A surface that mixes apolar and aromatic side chains with charged ones poses a chemical problem: a binder must cover the first kind without stranding the second away from water. Such a surface, formed by helices and adjoining strands and loops, was the site considered here on an IrrE N-terminal-like domain-containing protein.

Target sequence: MITQEFIIDRRYWKVYVYYDVTSKNATEIVTKLHEIGLPRSYIASAYATLNSNKLNQGLTQTNNRYKTSVIVFTKTSNASQFINSFVHEIGHLSNHIAVTYNLDLNGEEVQYIAGDIAQQMFKRCHTLMCDYCREY

Starting sequence of the 86-residue minibinder: MIIKDYLNVKMTEEERKALQRRIKAQVPNYPAVKAALKEMGLTVEEAAIMVFVSEPEVDDPDETVYGIVIFIQPEDEDEDDFSPLN

Backbone model:
Amino acid sequence: MITQEFIIDRRYWKVYVYYDVTSKNATEIVTKLHEIGLPRSYIASAYATLNSNKLNQGLTQTNNRYKTSVIVFTKTSNASQFINSFVHEIGHLSNHIAVTYNLDLNGEEVQYIAGDIAQQMFKRCHTLMCDYCREY
Amino acid sequence: MIIKDYLNVKMTEEERKALQRRIKAQVPNYPAVKAALKEMGLTVEEAAIMVFVSEPEVDDPDETVYGIVIFIQPEDEDEDDFSPLN
């Protein structure tokens, strides 16, 4: 499992990211969800997904009041599957931030937020985006 | 509030799931849980209590350690502060 945390300076949003996750990591991740104040139903849903040990799964959970999110990527079959999940979960987080700040979901600022998230995540996940790098 | 414990016992996947259900059914009666509820000022009815039994932390079949994690928080029925699940 690879971990990352960062703040999105544009909107002061705390992000925790977990990459290459298997069911062995489920307890650590649901502990973080509990710490950032997610409700029982959200934590139970995340645990069910992580405990299934299914490949190519992603989830994003957000506490809007605390402006804090957790993103999880389970173990992926290849780089293209990871990139698919990467874009998908970033889309969710950018929308969660946009809704919290009442931004125009059809506007440019949501896209810039998505780009900022991607730029920060790339610092840790770039090896998952290349099939050659994943094998070595 | 988080209560953690460890269990060094060989179990099948079915046995692990059965243990998790059994702990869930009995967890309000555990002294550590009762102490935590009193400290938080919650009754059992006011609390969301979650139990997770992790997969083995080691691959050695002769040295199996399960993590048992109990989360205790106020029962929350208001979802205005949380984004929808994906």

All structures and binding effects described here were predicted by computation, and none was measured. Each candidate was compared with the parent sequence, the best design up to that point, and its mutations were carried forward only if it ranked better.

The first candidate, with tryptophan in place of the binder's Phe71, ranked worse. From the third strand, the phenyl ring had rested against the target's Val30, Thr31, His34 and Ile43. The variant could not be placed reliably, but the larger indole may have crowded this patch.

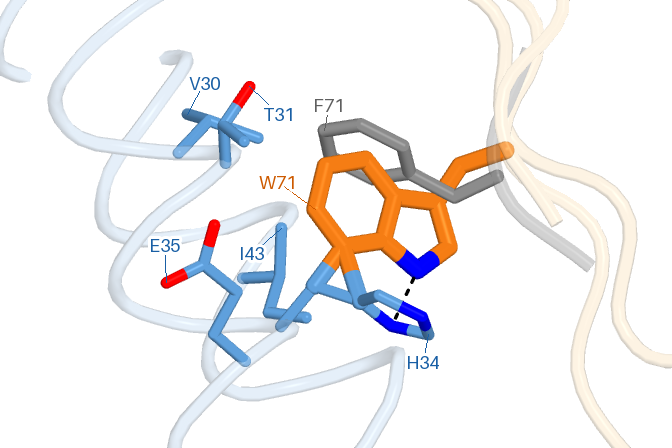
Tryptophan (orange) in place of Phe71 (gray), with target residues in blue, including Val30, Thr31, His34 and Ile43. Each close-up shows one of several predicted models, with close polar atoms joined by dashes; the text counts only contacts that most of the models share.

Alanine in place of Gly67 was predicted to improve binding and entered the parent sequence. Neither residue touched the target consistently, so contacts offered no explanation. Alanine restricts the backbone more than glycine and may have steadied the third strand.

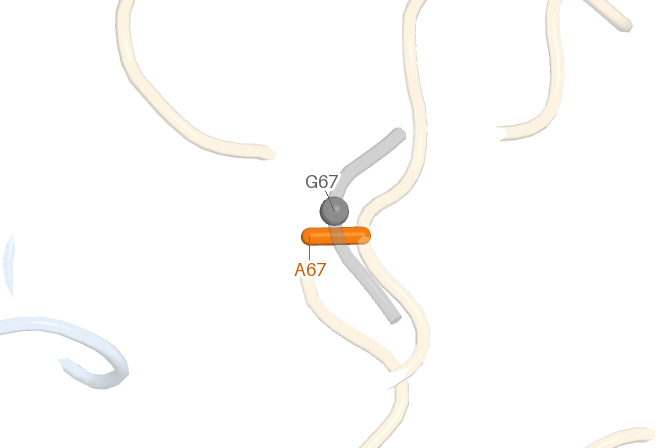
Alanine in place of Gly67, with no target residue near enough to be drawn.

Glycine in place of Ala48, methionine in place of Phe52 and methionine in place of Asn86 together ranked far worse. On the target, Ala48 had touched Arg40, Phe52 had covered Val30, Ile43 and Tyr47, and Asn86 had hydrogen-bonded to Glu89 while lying against His92. No dependable complex emerged, and the individual effects could not be separated.

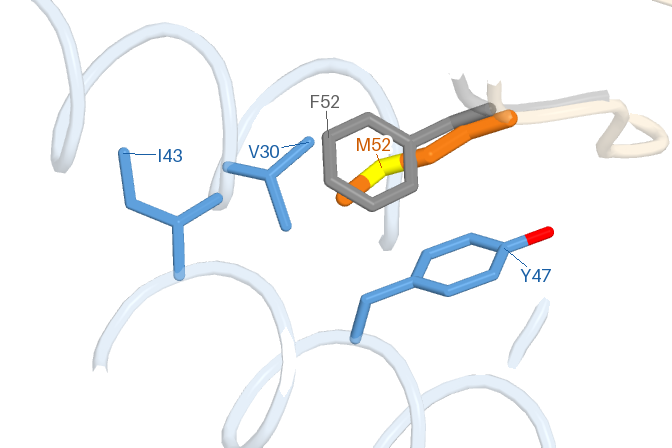
Methionine in place of Phe52, beside the target's Val30, Ile43 and Tyr47.

With aspartate in place of Ser83, the predicted effect was strongly negative. This loop serine had hydrogen-bonded through its backbone to the target's Tyr42 and Thr62, bonded to Asn64 as well, and nestled against Thr62 and His96. The variant's position was uncertain, though such close quarters probably left little room or water for a carboxylate.

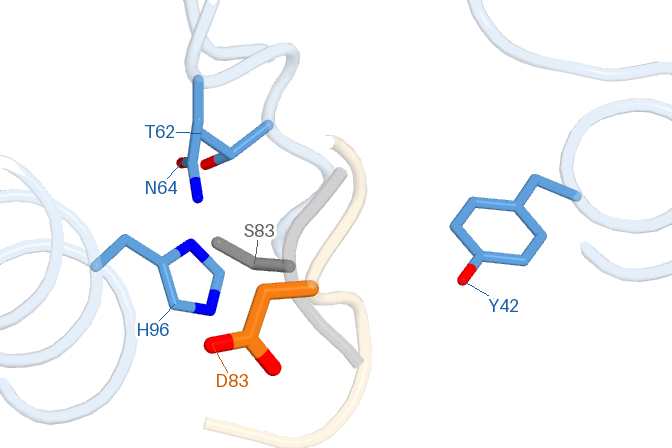
Aspartate in place of Ser83, among the target's Tyr42, Thr62, Asn64 and His96.

Glutamine in place of Glu75 was expected to hurt. The glutamate had formed a salt bridge with the target's Arg40, which a neutral amide cannot reproduce. Without a trustworthy model of the variant, that loss remained only a possible contributor.

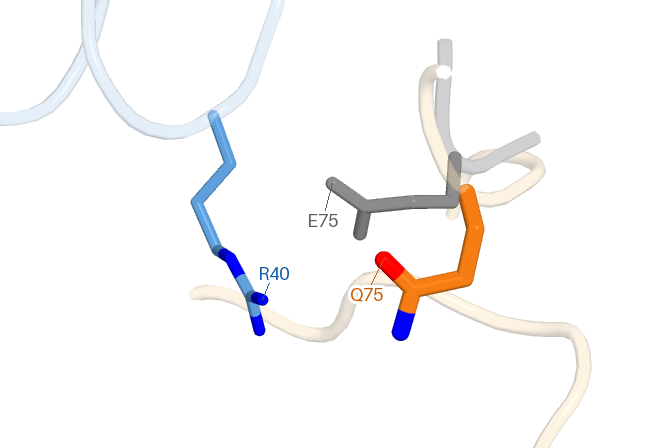
Glutamine in place of Glu75, near the target's Arg40.

A candidate combining glutamine in place of Ser54, phenylalanine in place of Asp81 and glutamate in place of Leu85 ranked worse. Ser54 had hydrogen-bonded to the target's Thr27, Asp81 had paired backbones with Asn64 and touched Arg65, and Leu85 had leaned on Tyr42 and Gln61. The new arrangement was unresolved, and any of the mutations could have been responsible.

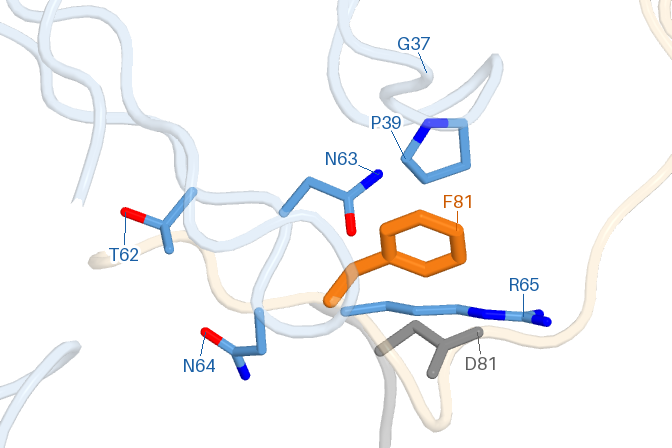
Phenylalanine in place of Asp81, overlaid on the parent's pose near the target's Asn63, Asn64 and Arg65.

Glutamate in place of Ala48, aspartate in place of Glu57 and glutamine in place of Val69 were jointly predicted to impair binding severely. The original residues had met the target's Arg40, Lys24 and, marginally, Thr27, respectively. Larger polar groups may have suited the two strand positions poorly, but no mutation was isolated and no reliable placement was found.

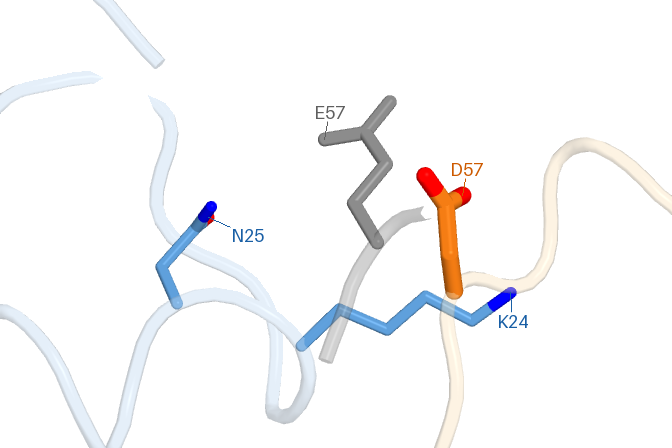
Aspartate in place of Glu57, overlaid on the parent's pose beside the target's Lys24 and Asn25.

Aspartate in place of Phe71 ranked far worse. Although the complex was poorly defined, exchanging the ring for a short carboxylate presumably left the target's Val30 and Ile43 facing a charge that is costly to bury.

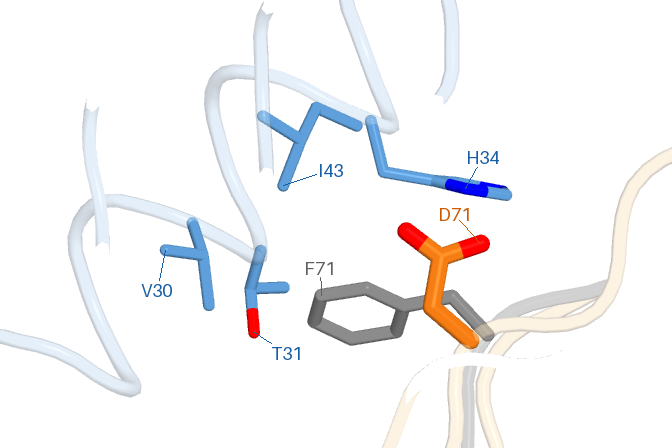
Aspartate in place of Phe71, facing the target's Val30, Thr31, His34 and Ile43.

The predicted effect of tyrosine in place of Glu75 was strongly negative, and the binder's location was again uncertain. Tyrosine, like glutamine, lacked the charge to pair with the target's Arg40, so its greater penalty suggested an added cost of bulk.

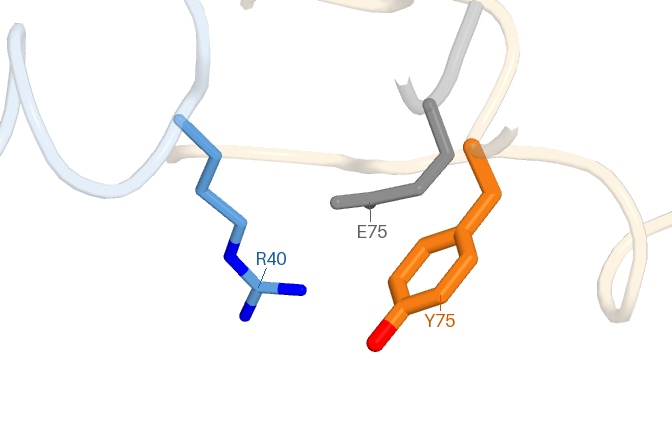
Tyrosine in place of Glu75, near the target's Arg40.

Isoleucine in place of Val53 was predicted to impair binding. The backbone hydrogen bond to the target's Tyr47 survived, but the binder's Gln20 lost its own bond to that tyrosine. The extra carbon may have shifted the binder's helix against its second strand.

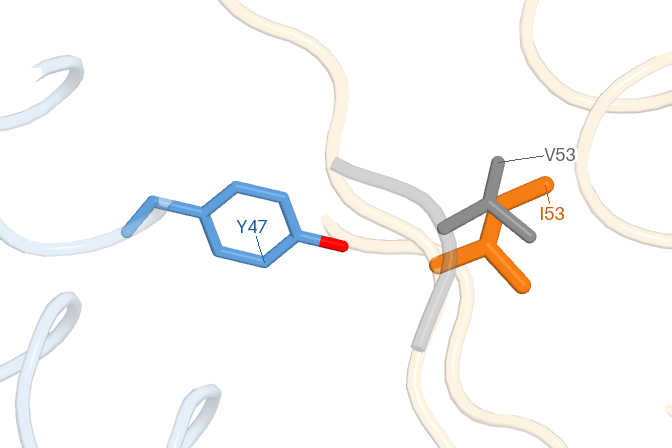
Isoleucine in place of Val53, beside the target's Tyr47.

With arginine in place of Glu57, the candidate ranked worse. The glutamate had lain against the target's Lys24, so repulsion between positive charges was a plausible cause, although the variant yielded no credible structure to check.

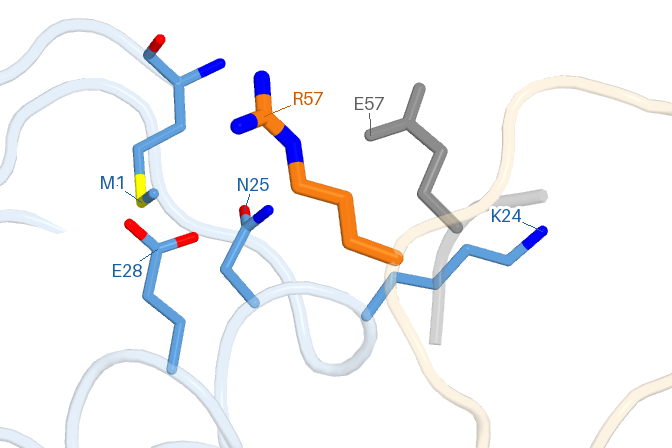
Arginine in place of Glu57, overlaid on the parent's pose near the target's Lys24, Asn25 and Glu28.

Threonine in place of Ile2, isoleucine in place of Phe71 and alanine in place of Glu75 were together expected to help, and all joined the parent sequence. Thr2 only grazed the target's Thr31 and His34, whereas Ile2 had pressed against His34. Ile71 kept Val30 and His34 but gave up Thr31 and Ile43, and Ala75 abandoned Arg40. Meanwhile, the binder's Arg16 gained a hydrogen bond to Asn51, Ser54 settled against Thr27, and Gln73 reached Pro39. Smaller side chains may have let the binder reseat itself. No single mutation could be credited, but the Arg40 salt bridge was evidently dispensable in this combination.

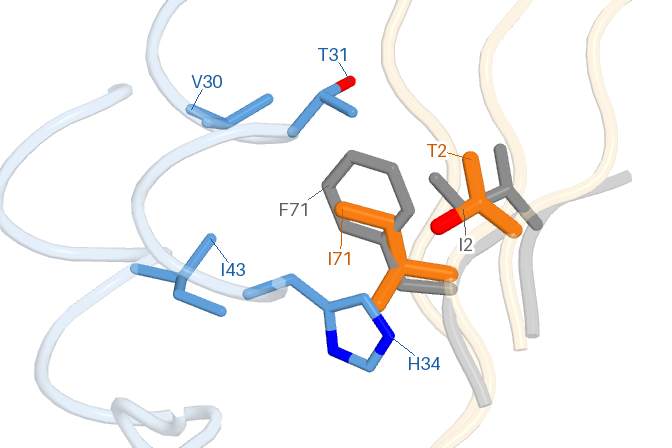
Isoleucine in place of Phe71 and threonine in place of Ile2, near the target's Val30, Thr31, His34 and Ile43.

Asparagine in place of Ser54 ranked better and was retained. Serine had engaged the target's Thr27 alone. The longer amide gave up that hydrogen bond but stayed against Thr27, touched Tyr47, and bonded to both Tyr47 and Asn51, probably helped by its ability to donate and accept. The binder's Glu57 also gained a bond to Asn25, while Val53 lost its backbone bond to Tyr47.

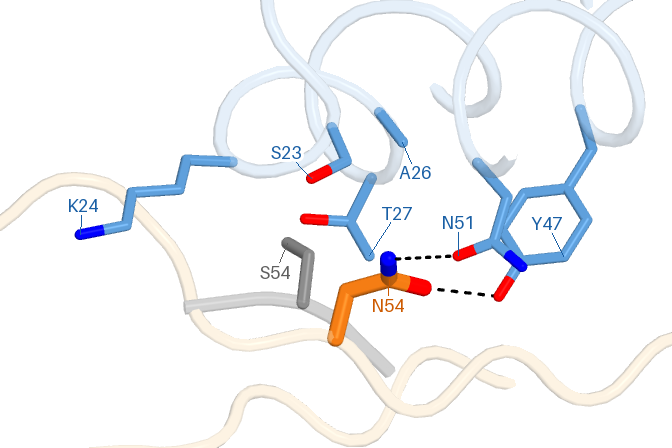
Asparagine in place of Ser54, among the target's Thr27, Tyr47 and Asn51.

Isoleucine in place of Pro56 was predicted to improve binding greatly and passed into the parent sequence. Proline had brushed the target's Lys24, and isoleucine only brushed Lys24 and Thr27, too little to explain the gain. However, the binder's Glu55 now lay against Lys24 in a salt bridge, while its Glu77 left Pro39. Removing the proline ring may have freed the backbone to position Glu55.

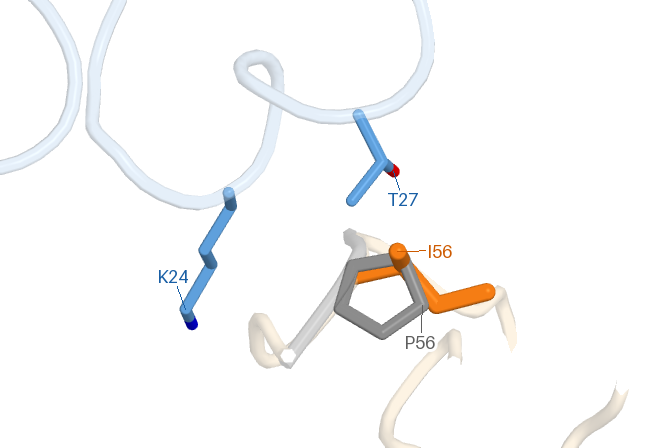
Isoleucine in place of Pro56, near the target's Lys24 and Thr27.

Aspartate in place of Glu57, now tested alone, left the ranking essentially unchanged and was not adopted. The shorter acid still touched the target's Lys24 but lost the hydrogen bond to Asn25, suggesting that charge mattered more here than reach.

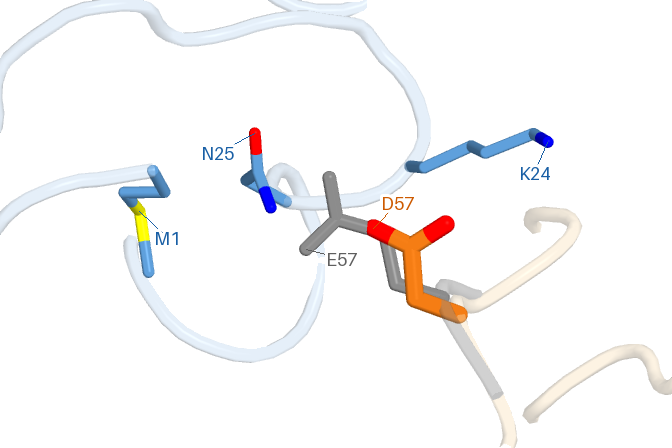
Aspartate in place of Glu57, beside the target's Lys24 and Asn25.

For leucine in place of Ile71, the predicted effect was neutral, and isoleucine stayed. Leucine preserved the contacts with the target's Val30 and His34 and added Thr31, so either branched hydrocarbon appeared adequate.

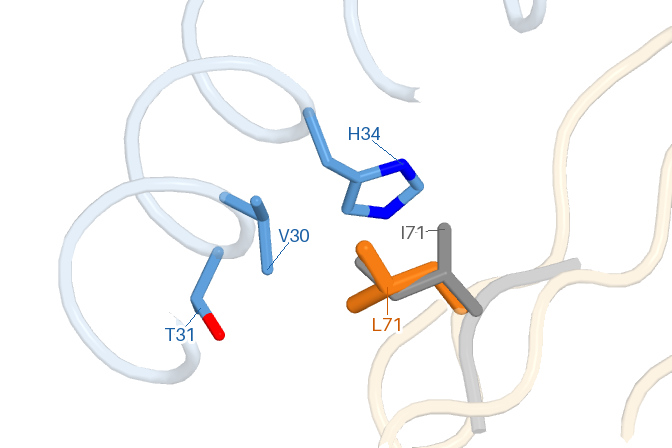
Leucine in place of Ile71, against the target's Val30, Thr31 and His34.

Glutamate in place of Ser83 was expected to hurt. Serine's network with the target's Tyr42, Thr62, Asn64 and His96 dwindled to a glancing contact with Tyr42. The binder also lost the bonds from Asp81 to Asn64 and from Arg16 to Tyr47, and the packing of Leu85 on Tyr42. As with aspartate, a larger, charged residue seemed incompatible with this loop's close fit.

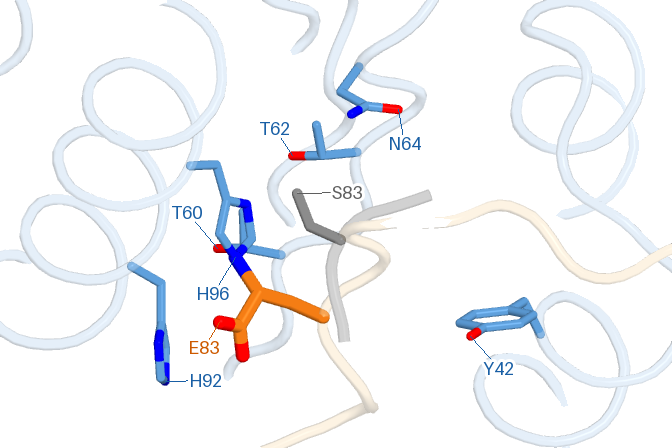
Glutamate in place of Ser83, near the target's Tyr42, Thr62, Asn64 and His96.

The best design overall thus carried the new residues Thr2, Asn54, Ile56, Ala67, Ile71 and Ala75. It ranked far better than the starting sequence, and its interface was predicted with confidence.

Final sequence: MTIKDYLNVKMTEEERKALQRRIKAQVPNYPAVKAALKEMGLTVEEAAIMVFVNEIEVDDPDETVYAIVIIIQPADEDEDDFSPLN

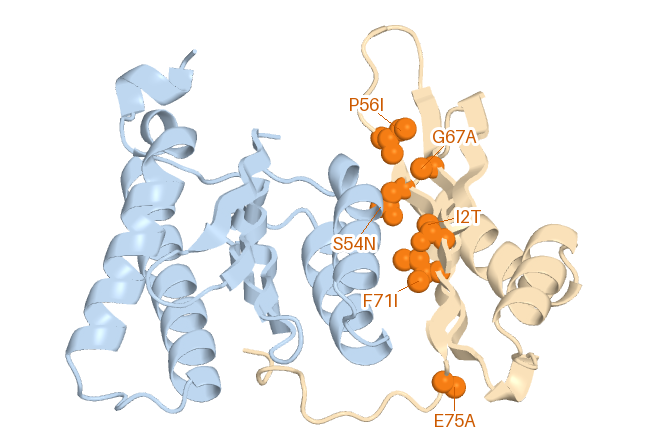
The final complex, with the target pale blue, the binder pale orange and side chains differing from the start shown as orange spheres.

Taken together, the predictions favored apolar cover for the target's helical face: isoleucine or leucine at binder position 71 against Val30 and His34, alongside the retained Met50 and Phe52 over Ile43. Around this they favored polar partners, with Asn54 bridging the target's Tyr47 and Asn51, Arg16 and Gln20 bonding to Tyr47, and Gln73 bonding to His34. The target's Lys24 was best met by acids at binder positions 55 and 57, with isoleucine preferred to proline between them, and alanine outranked glycine at 67. In the binder's tail, the small Ser83 sat against the target's Thr62 and His96, flanked by Phe82 and Leu85 on Tyr42. The predictions argued against acids at binder position 83, tryptophan or aspartate at 71, arginine at 57, isoleucine at 53, and glutamine or tyrosine at 75.